Nanobody design against a Phascolarctobacterium winged helix-turn-helix protein

The target is a winged helix-turn-helix domain-containing protein from Phascolarctobacterium.

Target sequence: MSYVAPQKFHVKVRVYNEEIAFGKGIAQILALVQRRGSLAAAYKEMGMSSSKAWKILHRAEADLGYPLLKGVSGGAHGGGTVLTPEGEELLAKFTAFDHAVQSFAQATFQKVFGQGQEKQPKNPQ

Starting nanobody, numbered sequentially along the chain: QVQLVESGGGLAKPGGSLRLSCVATGTIGIINAMGWYRQAPGKDRELVAEIIGGRIKFYADSVKGRFTISRDDAKNAVYLQMSDLKSEDTAVYYCNINVLRNDGGYYYSEFYWGQGTRVTVSS

Predicted complex (target, then binder):
């Protein structure tokens, strides 16, 4: 058996000041809060426990130095959760950064590991 | 898995317009980005336009002011409105999406491509 190129890769992106804290998991929580207006709905949709969700959020906020979420009073319907302006900016910037990194990695993976080994029918590389 | 279905390609005259559509179906989840690439005969594929996070739009210089990208989150669809078409816009146009996946707490991007829709701009 000779060399056979790997078929897949995985790149994990995190942003932080002092300790690695903000990655795709927290970004997904924030994106779901934007859609649902509820942190509980967000972490439940992700299949994440409330304790894990709060732990990773507090760790990221502590490292970054600003809150990502804030509560809103709901009057007759109770309260909800929304992103802070800082949370919205970070989510948008992280998503753009991560997308750029992942796109480059995908193209580079094909060039490095796919070079000379297969013909591309419709997947442009 | 995800299937992308493009439509709206065809023949146009210079100065004309076409509207490309791409609908994603299947196990989609959160879409981080949707966009359009094109590949002309004998050329490398190039990014034409994309929407990142539903907010940030990018356009290649060659299409700025002529093409407009838009997204319909309820339908998991992305559209490319092409106006003032030129012969150099002739290409196969491919829809692409970046989908967020979760494997046991490891979150990663998975990219899907459409089969392509041909756009021909000729006199």
């Amino acid at each position: 058996m000779s060399y056979v190129a790997p078929q897949k890769f995985h790149v994990k992106v995190r942003v932080y000041n002092e300790e690695i804290a903000f990655g795709k998991g927290i970004a997904q929580i924030l994106a779901l809060v934007q859609r649902r207006g509820s942190l509980a709905a967000a972490y439940k949709e992700m299949g994440m426990s409330s304790s894990k969700a709060w732990k990773i959020l507090h760790r990221a906020e502590a490292d970054l130095g600003y809150p990502l979420l804030k509560g809103v009073s709901g009057g007759a319907h109770g309260g909800g959760t929304v992103l802070t302006p800082e949370g919205e900016e970070l989510l948008a910037k992280f998503t753009a950064f991560d997308h750029a990194v992942q796109s480059f990695a995908q193209a580079t993976f094909q060039k490095v590991f796919g070079q000379g080994q297969e013909k591309q029918p419709k997947n442009p590389q | 898995q995800v299937q992308l279905v493009e439509s709206g390609g065809g023949l146009a005259k210079p100065g004309g317009s076409l509207r490309l559509s791409c609908v994603a179906t299947g196990t989609i989840g959160i879409i981080n980005a949707m966009g359009w690439y094109r590949q002309a005969p004998g050329k490398d594929r190039e990014l034409v336009a994309e929407i990142i996070g539903g907010r940030i739009k990018f356009y290649a210089d060659s299409v700025k002011g002529r093409f407009t990208i838009s997204r319909d989150d309820a339908k998991n669809a992305v559209y490319l409105q092409m106006s003032d078409l030129k012969s150099e816009d002739t290409a196969v146009y491919y829809c692409n999406i970046n989908v967020l996946r979760n494997d046991g707490g490891y979150y990663y991007s998975e990219f899907y491509w459409g089969q392509g829709t041909r756009v021909t701009v000729s006199s």

All structures and binding changes described here are computed predictions, not measurements.

1. Verdict on p.Ser109Leu with p.Phe111His? Result: predicted to be highly detrimental. In the starting design, our first reference, CDR3 residue Ser109 hydrogen-bonds to target Lys24, and Phe111 rests against target Gln102 and Ser103. The variant cannot be placed reliably on the target. Leucine lacks serine's hydroxyl, which may matter, but either replacement could be responsible.

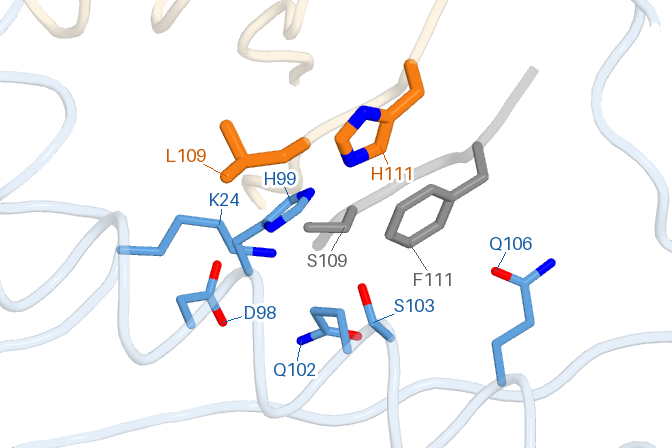
p.Ser109Leu and p.Phe111His near target Lys24, Gln102 and Ser103, with old side chains gray, new ones orange and target residues blue. Throughout, dashed lines are the polar contacts of just the one model drawn; the text counts only contacts that most of the models share.

2. Does p.Val99Ile help, hurt or make no difference? Result: it helps predicted binding and joins the reference. Neither valine nor the larger isoleucine keeps a steady hold on the target from this CDR3 position, so the contacts do not explain the gain.

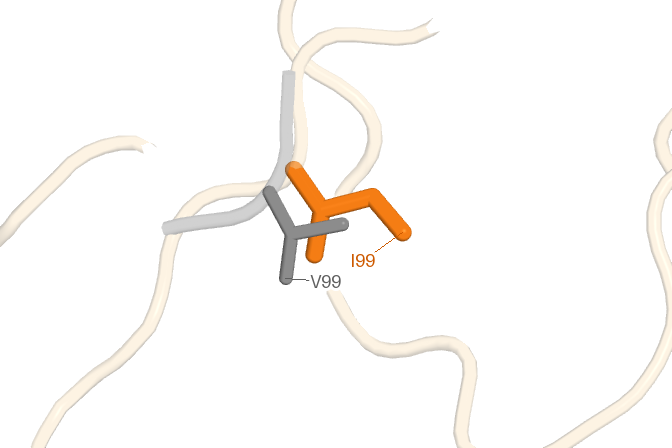
p.Val99Ile, with no target residue close enough to draw.

3. Briefly, what does p.Gly53Ala do to binding? Result: it improves modelled binding and is carried forward. Gly53 in CDR2 only grazes target Thr95, whereas alanine sits against it. The added methyl group probably fills a small gap beside the target helix.

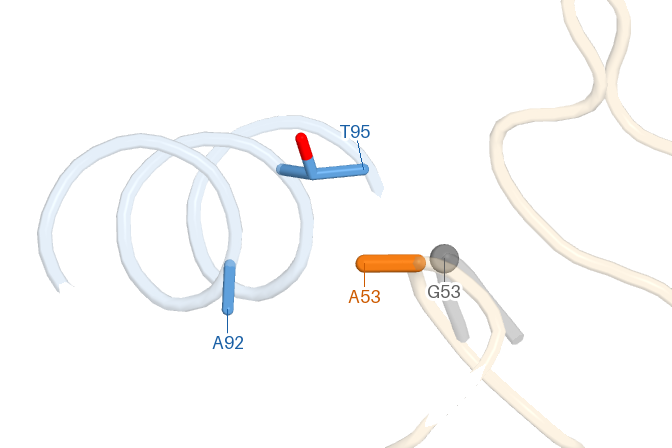
p.Gly53Ala beside target Ala92 and Thr95.

4. Could you say whether p.Asn98Asp with p.Tyr106Phe is favourable? Result: yes, favourable in the prediction, and both CDR3 replacements enter the reference. Binder Asp98 keeps asparagine's packing and hydrogen bond with target His99, and its carboxylate may be a better acceptor. Phe106 gives up tyrosine's hydrogen bond to target His10 but still lies against it. Neither replacement can be credited alone.

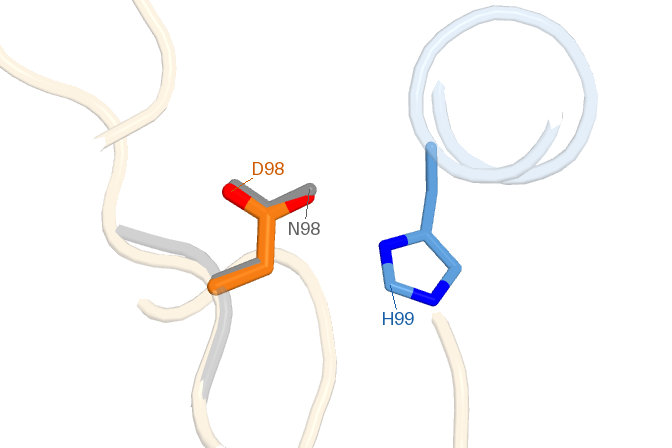
p.Asn98Asp beside target His99.

5. What should p.Leu100Met with p.Phe106Tyr do to target engagement? Result: weaker engagement is predicted, so the reference stays. In CDR3, methionine touches target Lys24 and Gln28 as leucine does, and tyrosine restores the hydrogen bond to target His10. These contacts leave the decline unexplained, but show that added hydrogen bonding does not guarantee improvement.

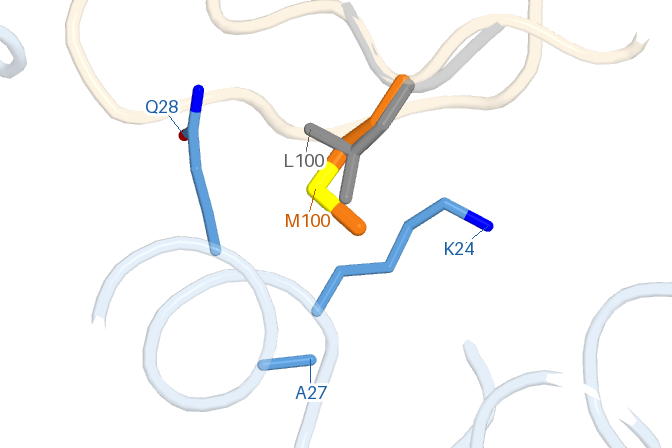
p.Leu100Met near target Lys24, Ala27 and Gln28.

6. Verdict on p.Asn102Thr with p.Phe106Asn? Result: strongly detrimental to computed binding. Binder Asn102 hydrogen-bonds to target Gln28, while threonine finds no lasting contact. At binder position 106, the ring against target His10 gives way to an asparagine that merely brushes target Lys12. Either loss could loosen this stretch of CDR3.

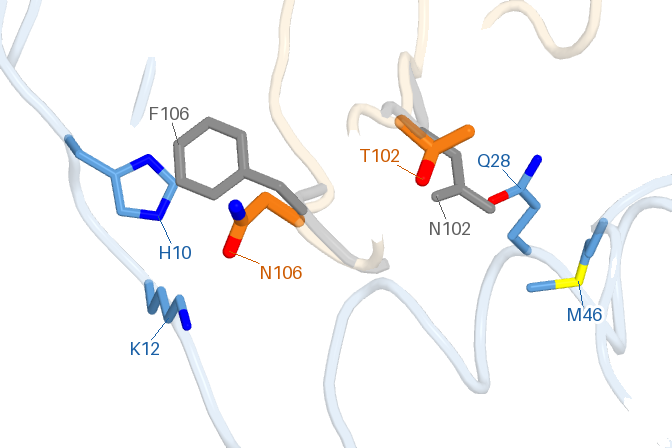
p.Asn102Thr and p.Phe106Asn with target His10, Lys12 and Gln28.

7. How does p.Ser109Met rate: helpful, harmful or neutral? Result: very harmful in the prediction. Serine bonds to target Lys24 and nestles against target Gln102; with methionine, no dependable binding arrangement emerges. This replacement stands alone, suggesting that a long, nonpolar side chain suits this polar spot poorly.

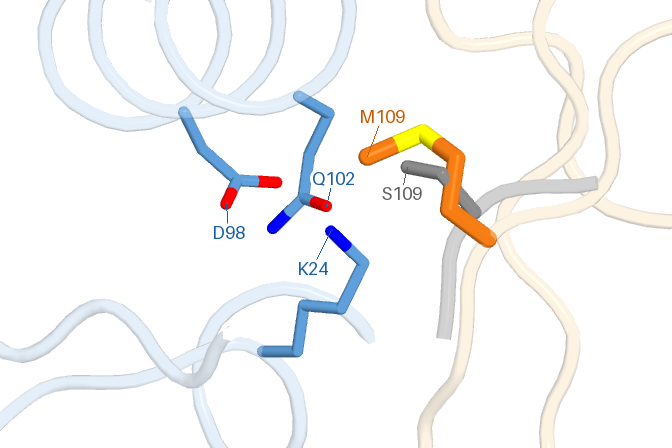
p.Ser109Met laid onto the reference pose, near target Lys24, Asp98 and Gln102.

8. In brief, how does p.Tyr108Pro affect binding? Result: it greatly impairs predicted binding. Tyr108 in CDR3 only skims target His10 and Lys24. Proline presses against His10, but the nanobody shifts. New hydrogen bonds link binder Asn102 to the backbone of target Glu45, and the binder's Gly104 and Phe106 backbones to target Gln28 and His10, respectively. Meanwhile, Phe106 loses its packing against target His10, as does binder Tyr107 against target Lys24 and Gly25. Proline's rigid backbone may reshape the loop at the expense of these aromatic contacts.

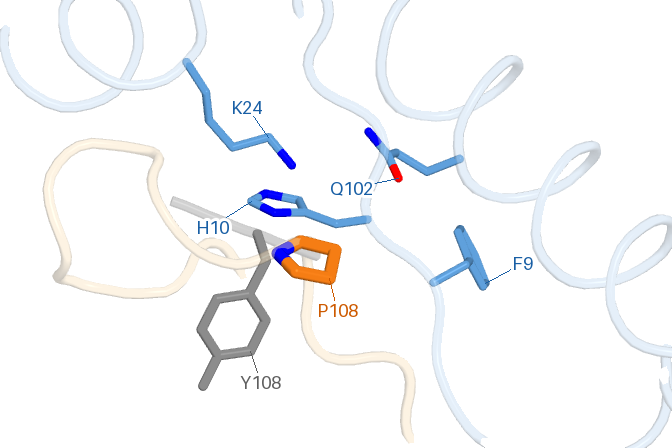
p.Tyr108Pro with target Phe9, His10 and Lys24.

9. Is p.Tyr108Arg with p.Tyr112Gly a favourable change? Result: no, it is predicted to be very unfavourable. In the reference, Tyr108 touches the target lightly and Tyr112 leans on target Asn123. Without these CDR3 rings, the nanobody's placement becomes uncertain. The new charge or glycine's flexibility could disturb the loop, but their effects cannot be separated.

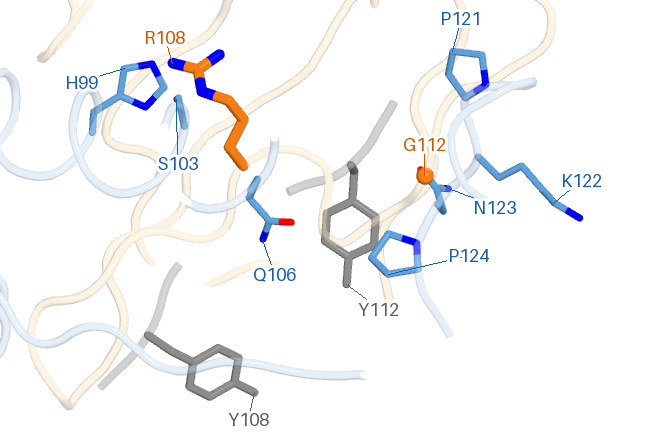
p.Tyr108Arg and p.Tyr112Gly laid onto the reference pose, with target Gln106, Pro121 and Asn123.

10. What consequence does p.Phe106Ser have for engagement? Result: weaker engagement is expected. Phenylalanine lies against target His10, while serine makes no persistent contact. The small polar side chain probably cannot replace the broad surface that a ring offers histidine.

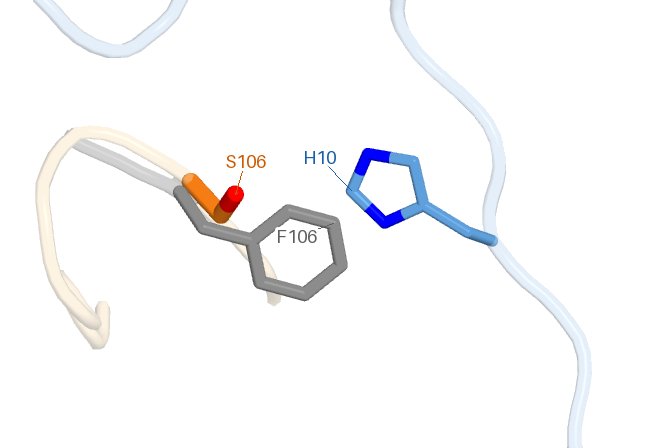
p.Phe106Ser beside target His10.

11. Verdict on p.Tyr107Gln with p.Ser109Asn? Result: detrimental in the model. Gln107 stays against target Lys24 and Gly25 and hydrogen-bonds to the Gly25 backbone, but loses tyrosine's contact with target Met46. Asn109 keeps serine's contacts and also bonds to target Asp98. Elsewhere, binder Asn102 switches its hydrogen bond from target Gln28 to the Met46 backbone. The lost aromatic packing may outweigh the polar gains, though this trial alone cannot show that.

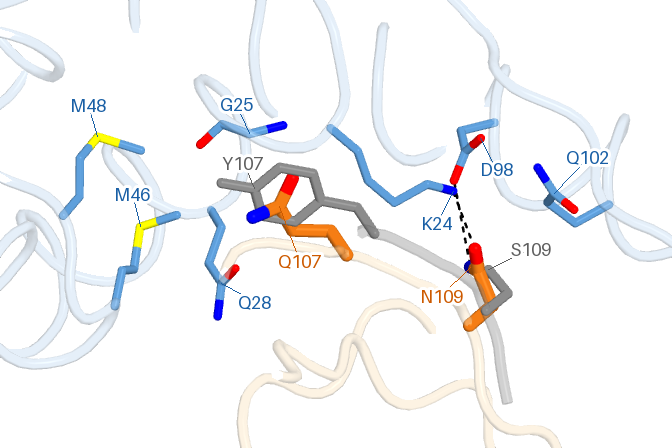
p.Tyr107Gln and p.Ser109Asn with target Lys24, Gly25, Met46 and Asp98.

12. Does p.Ser109Ile with p.Glu110Ile help, hurt or do neither? Result: it hurts predicted binding badly. The reference's Ser109 bonds to target Lys24, while Glu110 hardly reaches target Pro124. The variant yields no convincing complex. This fits the earlier trouble with nonpolar residues at binder position 109, although replacing the glutamate may contribute.

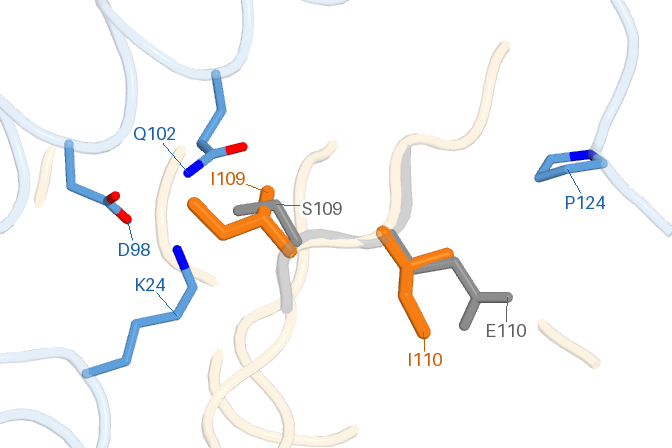
p.Ser109Ile and p.Glu110Ile laid onto the reference pose, near target Lys24, Gln102 and Pro124.

13. Briefly, what do p.Gly29Arg and p.Ile52Tyr do together? Result: they severely impair modelled binding. Gly29 in CDR1 only brushes target Arg35, while Ile52 in CDR2 fits against target Thr95, Ala96 and His99. The variant has no trustworthy placement. Repulsion between arginines and crowding of the helix by tyrosine are both plausible causes.

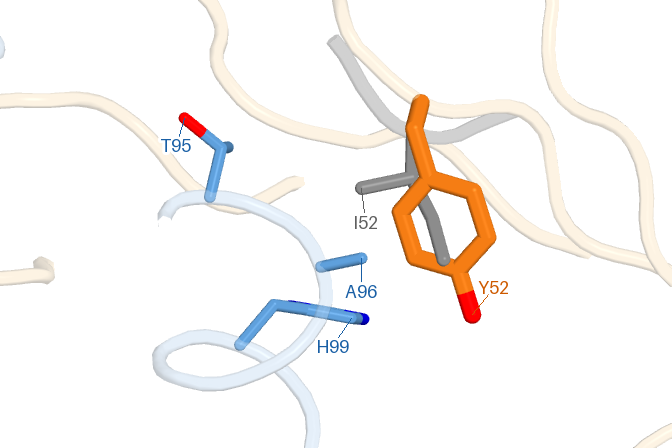
p.Ile52Tyr laid onto the reference pose, beside target Thr95, Ala96 and His99.

14. Would p.Ser109Asn be favourable on its own? Result: about neutral in the prediction, so the reference keeps serine. Asparagine preserves the bond to target Lys24 and the contact with Gln102, and its added bond to target Asp98 brings no clear benefit. A compact polar residue seems tolerated, which points to p.Tyr107Gln as the liability in trial 11.

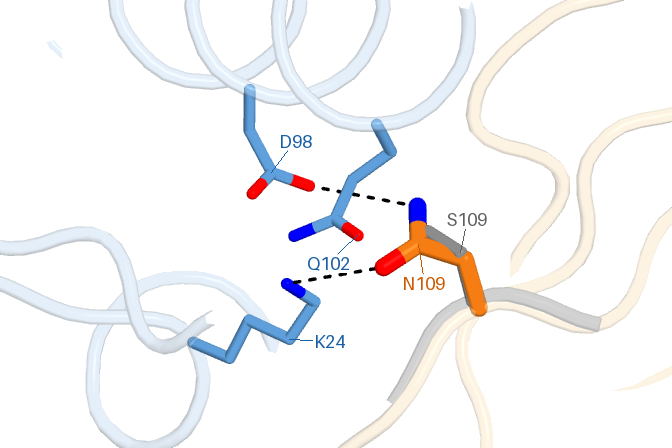
p.Ser109Asn among target Lys24, Asp98 and Gln102.

15. What should p.Tyr107Thr do to engagement? Result: weaker engagement is predicted. Threonine still touches target Lys24 and gains a hydrogen bond to Gln28, but gives up tyrosine's contacts with target Gly25 and Met46. Binder Ser109 also loses its packing against target Gln102. Again, hydrogen bonding appears a poor trade for this ring.

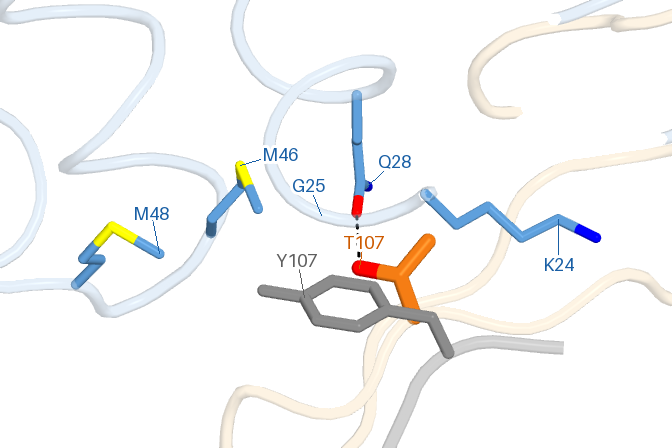
p.Tyr107Thr with target Lys24, Gly25, Gln28 and Met46.

16. Verdict on p.Asp98His in the binder? Result: highly detrimental to predicted binding. Histidine retains aspartate's hydrogen bond and packing with target His99 and also reaches target Gln102, so lost contacts are not the explanation. Its bulk may fit less well than aspartate or asparagine, and the missing negative charge could add to the cost.

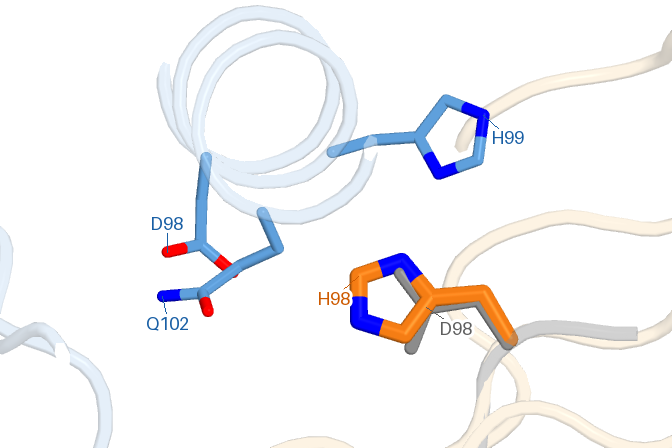
Binder p.Asp98His near target Asp98, His99 and Gln102.

The best design is the reference set in trial 4, carrying p.Gly53Ala, p.Asn98Asp, p.Val99Ile and p.Tyr106Phe. It is predicted to bind far better than the starting nanobody, with a confidently modelled interface.

Final sequence: QVQLVESGGGLAKPGGSLRLSCVATGTIGIINAMGWYRQAPGKDRELVAEIIAGRIKFYADSVKGRFTISRDDAKNAVYLQMSDLKSEDTAVYYCNIDILRNDGGFYYSEFYWGQGTRVTVSS

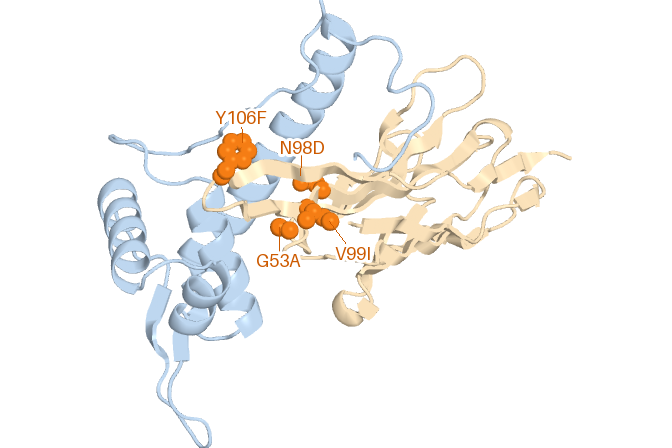
The final complex, with the target pale blue, the binder pale orange and side chains that differ from the start as orange spheres.

What does this target want from a binder? Along the target helix bearing Thr95 and His99, the predictions favour compact nonpolar side chains, Ile52 and Ala53, with binder Glu50 and Asp98 hydrogen-bonding to His99. Binder Ile99 helps without steady target contact.

In CDR3, they favour aromatic rings: Phe106 against target His10, and Tyr107 across target Lys24, Gly25 and Met46. Binder position 109 does best with a small polar partner for Lys24, either serine or asparagine. Binder Leu100 and Asn102 meet target Gln28, though neither is tested alone.

The predictions argue against large nonpolar residues at binder position 109, proline at 108, histidine at 98, and exchanging the rings at 106 or 107 for smaller polar groups, even where that adds hydrogen bonds.